# Editing a minibinder against DNA polymerase III subunit chi

The target was DNA polymerase III subunit chi from Sulfuriferula.

Target sequence: MTRVDFYSNATDKLELARLIIQKAHRQGLSIMVHSTDQQALGELDRRLWSDPATSFLPHCSTEAAHAAQTPVVLGADIGDLSHNDVLINLNDTTPGFFSRFERLIEIVSLDETDRETARQRWVFYKQRGYAMSNHDMSKK

Starting binder: SIETLQERLKIVDKAYKKYKALVEASSSDEDEDEDEDGGGSRALYKRTLKVLLLQAKSLKKPLRYYYENGRLPQ

Here is the predicted structure of the unmutated complex.
Amino acid sequence: MTRVDFYSNATDKLELARLIIQKAHRQGLSIMVHSTDQQALGELDRRLWSDPATSFLPHCSTEAAHAAQTPVVLGADIGDLSHNDVLINLNDTTPGFFSRFERLIEIVSLDETDRETARQRWVFYKQRGYAMSNHDMSKK
Amino acid sequence: SIETLQERLKIVDKAYKKYKALVEASSSDEDEDEDEDGGGSRALYKRTLKVLLLQAKSLKKPLRYYYENGRLPQ
């Protein structure tokens, strides 16, 4: 059953996503980053390419010809891909395929609109009995 | 741009050399787990090498087109 982890009070969603991708990849896990925002996907792609060579992470679009063989994929829809370890949700809505993954990661910024939509997703997961945790990024 | 593709291919080549060295360092003392879904670090490094070769191929295709035609494919 999917475990849901919220990271709240994130000052930079894409940097946090990059660090989570890096950690999960070192563990040999498959990762999808879900977004319908092509600008956000493009920026995350640029950051993953600019990572220091010692920590470069092979990645591609979910629509790339080699996506089935690539551990890290970025896109809107998982389609027929077999990635099932980690899903990072960058959208403000829950992707319908989230329960195919062992772990769902939700990232919440300091923006109040973002917090409100995230509270709605928290309630959705809690009412359905998913195991949940919150990591408050503002704590010292 | 052509400069971006060239730079990305350099990054992939450097990563390939790193992971190839990691596979070589693990072969004398590690489990011989031949299952690509196995939990050993050697299996992860080998899968990463395969992906890097595919990624290099995806970068080389538009570069080859550029060298042959003087412009990138659309």

All structures and binding effects described here were computed, not measured.

## Step 1: A15L, K18E, Y19L

In the starting template, Ala15 lay against target Phe56, Lys18 hydrogen-bonded to target Thr54's backbone, and Tyr19 grazed target His25 and Phe56. Upon these edits, the complex was predicted to form less readily. No reliable binding arrangement emerged, leaving the cause unresolved.

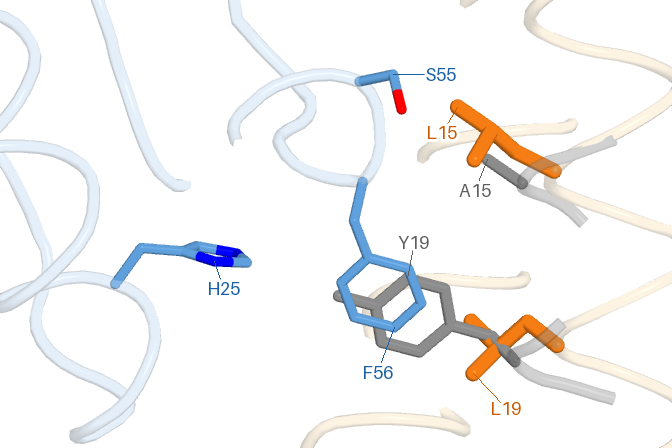
A15L and Y19L near target His25, Ser55 and Phe56, with old side chains gray, new ones orange and target residues blue. Each close-up shows one of several predicted models, with close polar atoms joined by dashes; only those that persist from model to model count as bonds in the text.

## Step 2: R8E, K14S

Binder Arg8 formed a salt bridge with target Asp45 and leaned on target Trp49; binder Lys14 met target Ala53. Relative to the template, predicted binding persisted about unchanged, and the edits were dropped. The binder sat differently, with neither new residue steadily engaged, so the tie did not prove the original contacts dispensable.

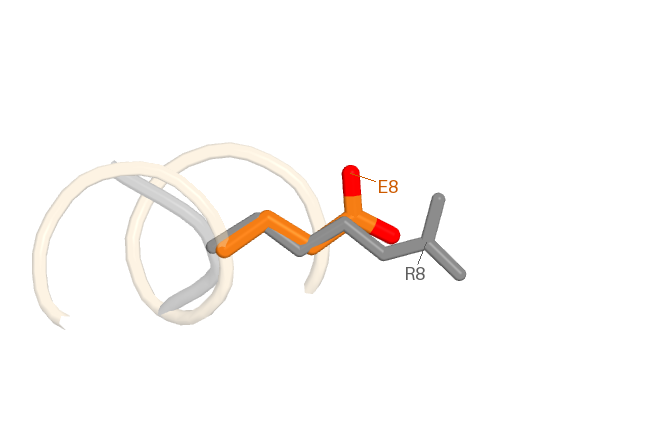
R8E, with the old binder overlaid on the new pose.

## Step 3: A15M, L54A, Q55R

Binder Ala15 touched target Phe56, and binder Leu54 met target His66 and Gln69. Binder Gln55 rested on target Trp49 and hydrogen-bonded to target His59's backbone. Predicted affinity was neither clearly gained nor lost, and the template stayed. The new residues lacked stable contacts, but a different placement may have compensated.

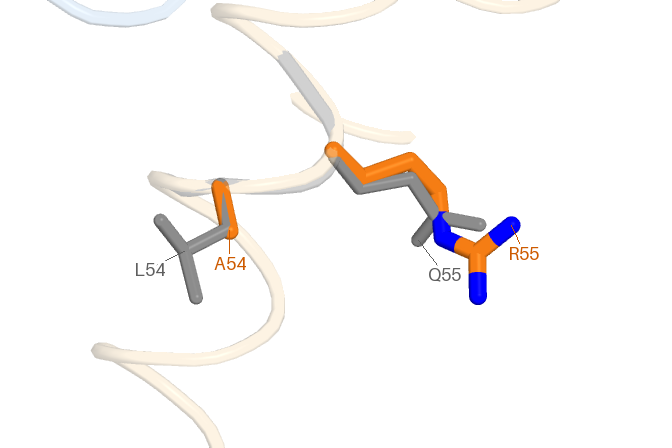
Q55R and L54A, with the old binder overlaid on the new pose.

## Step 4: R8H, R47A, L59S

Binder Arg8 engaged target Asp45 and Trp49, while binder Arg47 and Leu59 brushed target Gly28 and Trp49, respectively. Upon editing, the modelled complex formed less readily. The binder relocated, with no edited residue steadily engaged. Losing the salt bridge may have contributed, although step 2 had tolerated that.

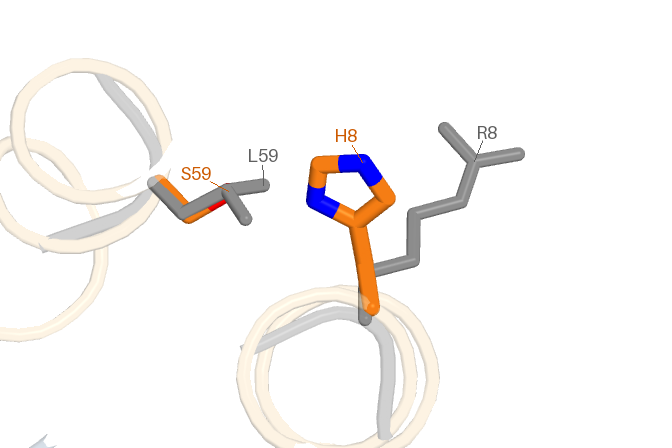
R8H and L59S, with the old binder overlaid on the new pose.

## Step 5: K18E, L44F

Binder Lys18 hydrogen-bonded to target Thr54, and binder Leu44 lay against target Arg26 and Gly28. Computed binding persisted at about the same level, so the template stood. Glu18 still touched Thr54 without the hydrogen bond, and Phe44 met target His25 and Gly28. Retained packing probably sufficed.

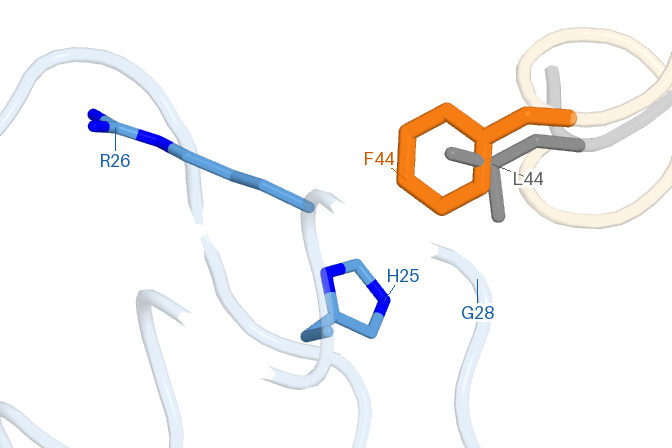
L44F near target His25, Arg26 and Gly28.

## Step 6: K14Y, L44H, T48W

Binder Lys14 touched target Ala53, Leu44 met target Arg26 and Gly28, and Thr48 met target Pro58. As a result of the edits, predicted affinity was lost. Tyr14 reached target Phe56, His44 only skimmed Gly28, and Trp48 pressed on target His25 and Pro71. The bulky indole may have disturbed the second helix's fit.

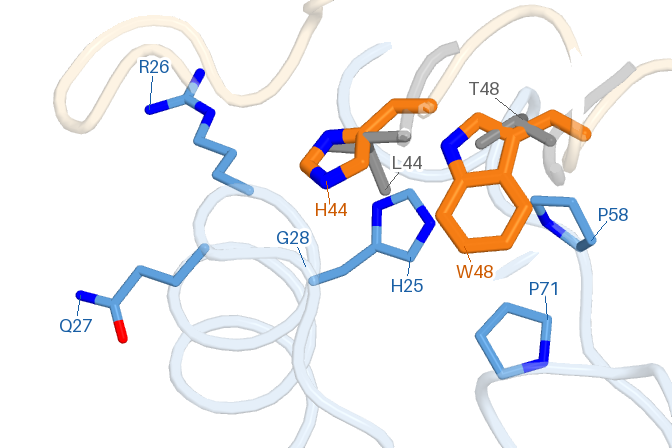
T48W and L44H near target His25, Gly28, Pro58 and Pro71.

## Step 7: D31E, V51A

Asp31, in the binder's loop, had no lasting target contact; binder Val51 touched target Pro58, Thr70 and Pro71. Upon these edits, the complex was predicted to form more readily, and this design became the template.

Glu31 remained unengaged. Ala51 kept only Pro58, while binder Thr48 gained packing and a hydrogen bond with target His25. The smaller alanine plausibly let the helix settle, though neither edit was tested alone.

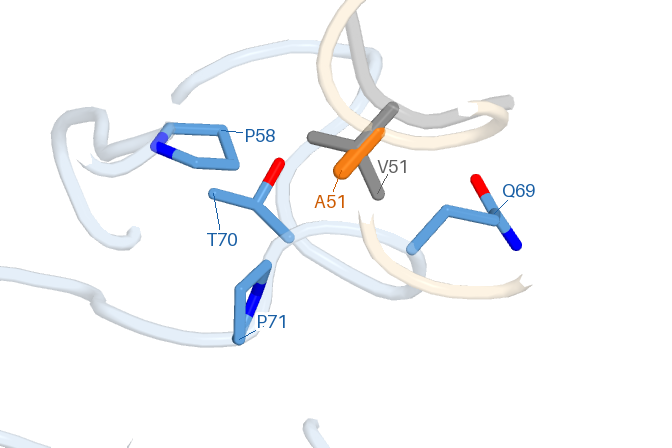
V51A near target Pro58, Thr70 and Pro71.

## Step 8: I11T, A51H

Binder Ile11 lay against target Trp49 and Phe56, and binder Ala51 against target Pro58. Relative to the template, predicted binding deteriorated. The binder repositioned, and neither new residue held a contact. Polar threonine probably suited the aromatic patch poorly, and histidine may have crowded Pro58.

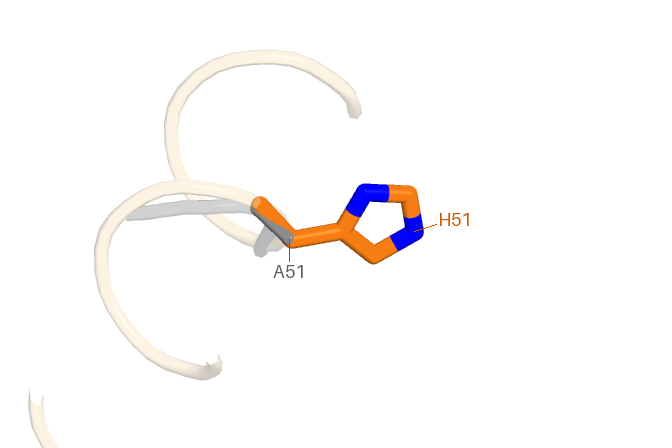
A51H, with the old binder overlaid on the new pose.

## Step 9: Q55S, L59F

Binder Gln55 touched target Trp49, Phe56 and Pro58 and hydrogen-bonded to target His59's backbone; binder Leu59 grazed Trp49. With these edits, computed affinity was lost. Both positions disengaged as the binder moved. Serine was probably too short to replace glutamine's contacts.

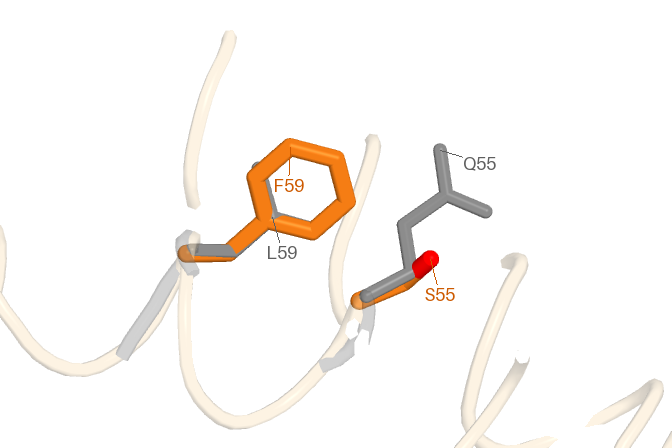
Q55S and L59F, with the old binder overlaid on the new pose.

## Step 10: Q6E, K18Y

Binder Gln6 had no stable target partner, and binder Lys18 by now only brushed target Ser55. Upon editing, the modelled complex formed more readily, and both edits were kept. Glu6 stayed free, while Tyr18 rested on target Thr54. Its broad ring may have offered better packing than flexible lysine.

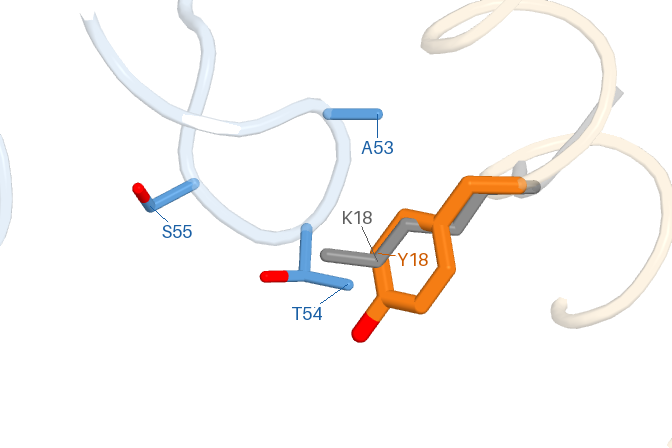
K18Y near target Ala53, Thr54 and Ser55.

## Step 11: S41D, L44H, S58A

Binder Ser41 was unengaged, Leu44 touched target His25 and Arg26, and Ser58 skimmed target His66. Predicted binding improved, making this the template.

His44 hydrogen-bonded to target His25's backbone and packed against His25 and Gly28; Asp41 and Ala58 added no contacts. Binder Lys14 and Tyr18 replaced Val12 and Leu52 on target Phe56, with Tyr18 leaving target Thr54. Histidine's hydrogen bond plausibly helped, but seemed to depend on its neighbors, having been absent in step 6.

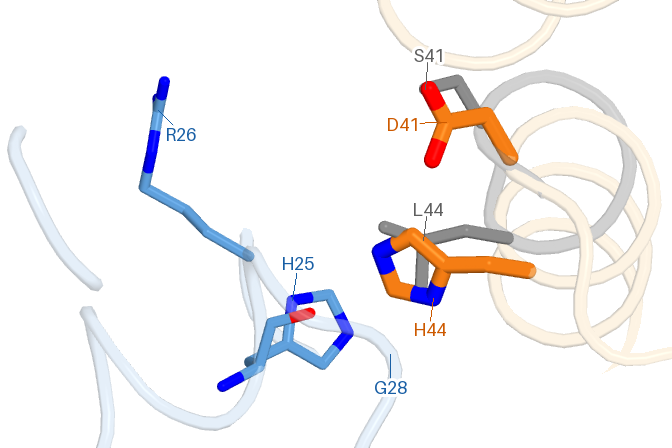
L44H and S41D near target His25, Arg26 and Gly28.

## Step 12: K14A, D35S, K61E

Binder Lys14 lay on target Phe56, whereas binder Asp35 and Lys61 lacked steady contacts. As a result of the edits, predicted affinity was lost. Ala14 merely grazed target Ala53, binder Tyr18 also left Phe56, and Ser35 and Glu61 stayed free. Lysine's long aliphatic stem may have supported the packing around Phe56.

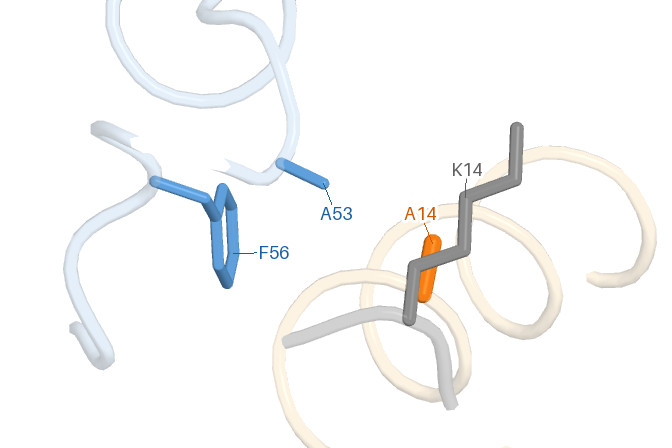
K14A near target Ala53 and Phe56.

## Step 13: K14Y, T48W, A58H

Binder Lys14 met target Phe56, and Ala58 brushed target His66. Binder Thr48 hydrogen-bonded to target His25 and touched target Pro58. Upon editing, the complex was predicted to form far less readily.

Trp48 spread over target His25, Leu57, Pro58 and Pro71 without the hydrogen bond. Tyr14 met target Ala53, His58 met His66, and binder Ile11 left target Trp49. As in step 6, added bulk probably spoiled the fit.

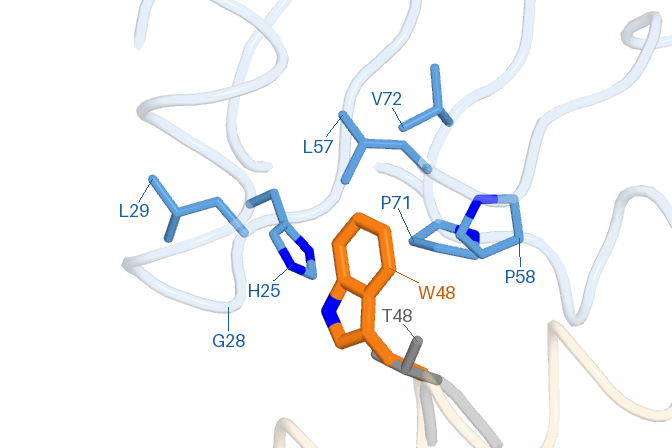
T48W near target His25, Leu57, Pro58 and Pro71.

## Step 14: A15T, A58L

Binder Ala15 sat against target Phe56, and binder Ala58 grazed target His66. Relative to the template, computed binding deteriorated sharply. Thr15 kept Phe56 and hydrogen-bonded to target Ala53's backbone, and Leu58 packed against His66, but binder Lys14 and Tyr18 left Phe56. The larger side chains may have cost more in fit than their contacts repaid.

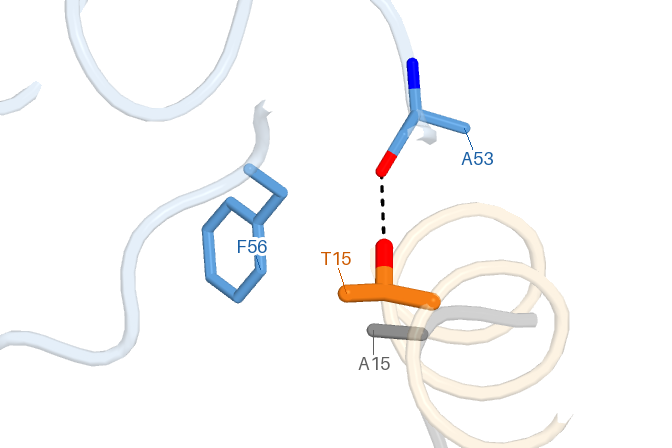
A15T near target Ala53 and Phe56.

## Step 15: L54V, Y65F

Binder Leu54 touched target His66 and Gln69; binder Tyr65 had no lasting contact. Predicted affinity was essentially neither gained nor lost, and the template remained. Val54 kept both partners and Phe65 stayed free, suggesting that a smaller hydrophobic residue sufficed at position 54.

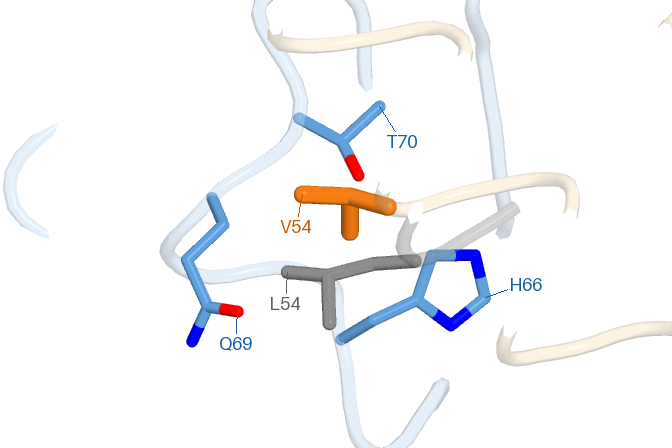
L54V near target His66, Gln69 and Thr70.

## Step 16: K14F, L54D

Binder Lys14 rested on target Phe56, and binder Leu54 on target His66 and Gln69. Upon these edits, the modelled complex formed far less readily. The binder sat differently, with neither replacement engaged. Short, charged aspartate probably could not reproduce leucine's packing, though Phe14 may have shared responsibility.

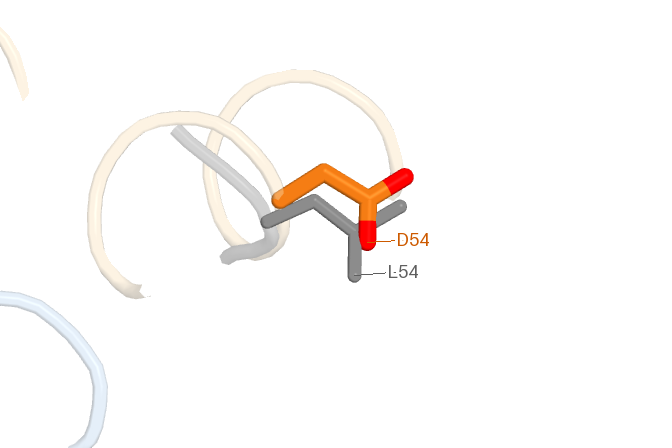
L54D, with the old binder overlaid on the new pose.

## Step 17: R8K, Y18M

Binder Arg8 paired with target Asp45 and lay on target Trp49; binder Tyr18 touched target Phe56. Against the template, predicted binding deteriorated greatly. The binder shifted, Lys8 kept Trp49 without the salt bridge, and Met18 met target Thr54. Positive charge alone apparently could not replace arginine's reach and geometry, though losing the tyrosine ring may also have mattered.

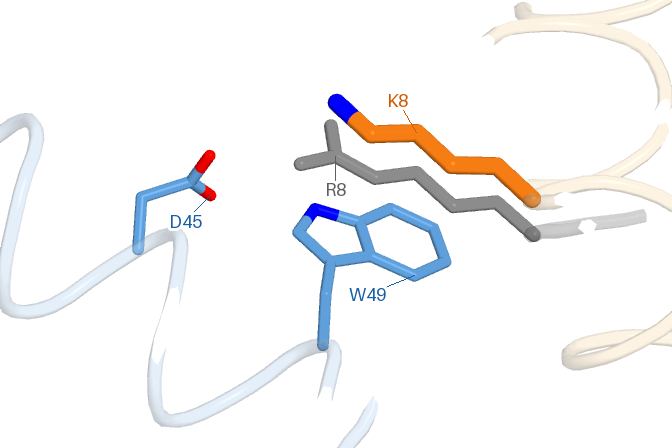
R8K near target Asp45 and Trp49.

## Step 18: R8L, L52V

Binder Arg8 engaged target Asp45 and Trp49, and binder Leu52 touched target Pro58. As a result of the edits, much predicted affinity was lost. Leu8 retained Trp49 and Val52 retained Pro58, but the binder shifted. The missing salt bridge was again a likely contributor.

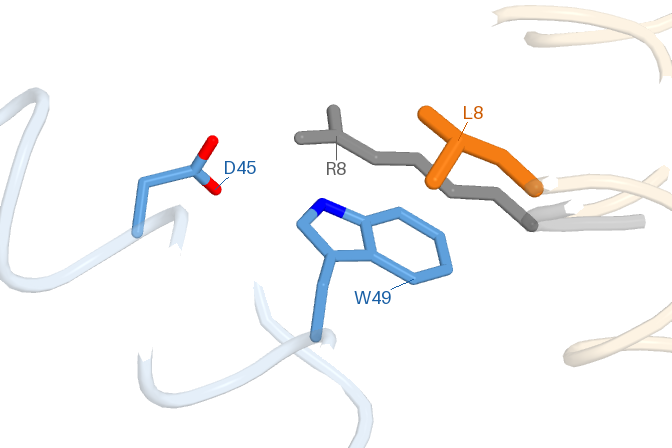
R8L near target Asp45 and Trp49.

## The final design: Q6E, K18Y, D31E, S41D, L44H, V51A, S58A

The template from step 11 was the best overall, with a confidently modelled interface and far better predicted binding than the start.

Final binder: SIETLEERLKIVDKAYKYYKALVEASSSDEEEDEDEDGGGDRAHYKRTLKALLLQAKALKKPLRYYYENGRLPQ

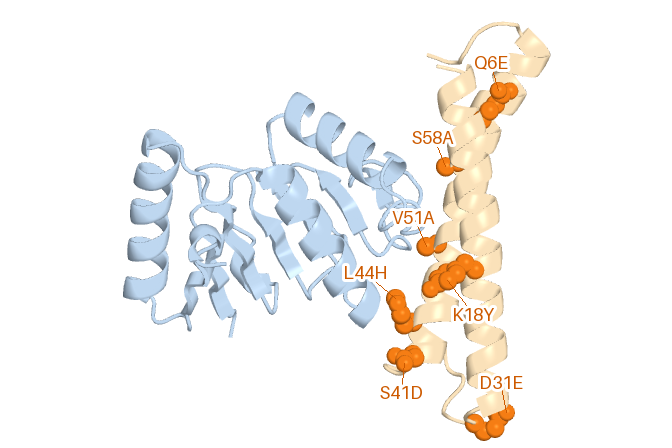
The final complex, with the target pale blue, the binder pale orange and side chains differing from the start as orange spheres.

## What the predictions favored

On the binder's first helix, the predictions favored arginine at 8, joining target Asp45 and Trp49. Hydrophobic Ile11 and Val12 also covered Trp49, while Ile11, long Lys14, small Ala15 and aromatic Tyr18 surrounded target Phe56.

On the second helix, they favored hydrogen bonds from His44 and Thr48 to target His25, and from Gln55 to target His59's backbone. Small Ala51 and nonpolar Leu52 suited target Pro58, and leucine or valine at 54 suited target His66 and Gln69.

Because edits came in groups, individual liabilities remained inferences. Within this binding arrangement, the predictions argued against replacing binder Arg8, shortening Lys14 or Gln55, enlarging the alanines at 15, 51 and 58, or placing threonine at 11, an aromatic ring at 14, tryptophan at 48 or aspartate at 54.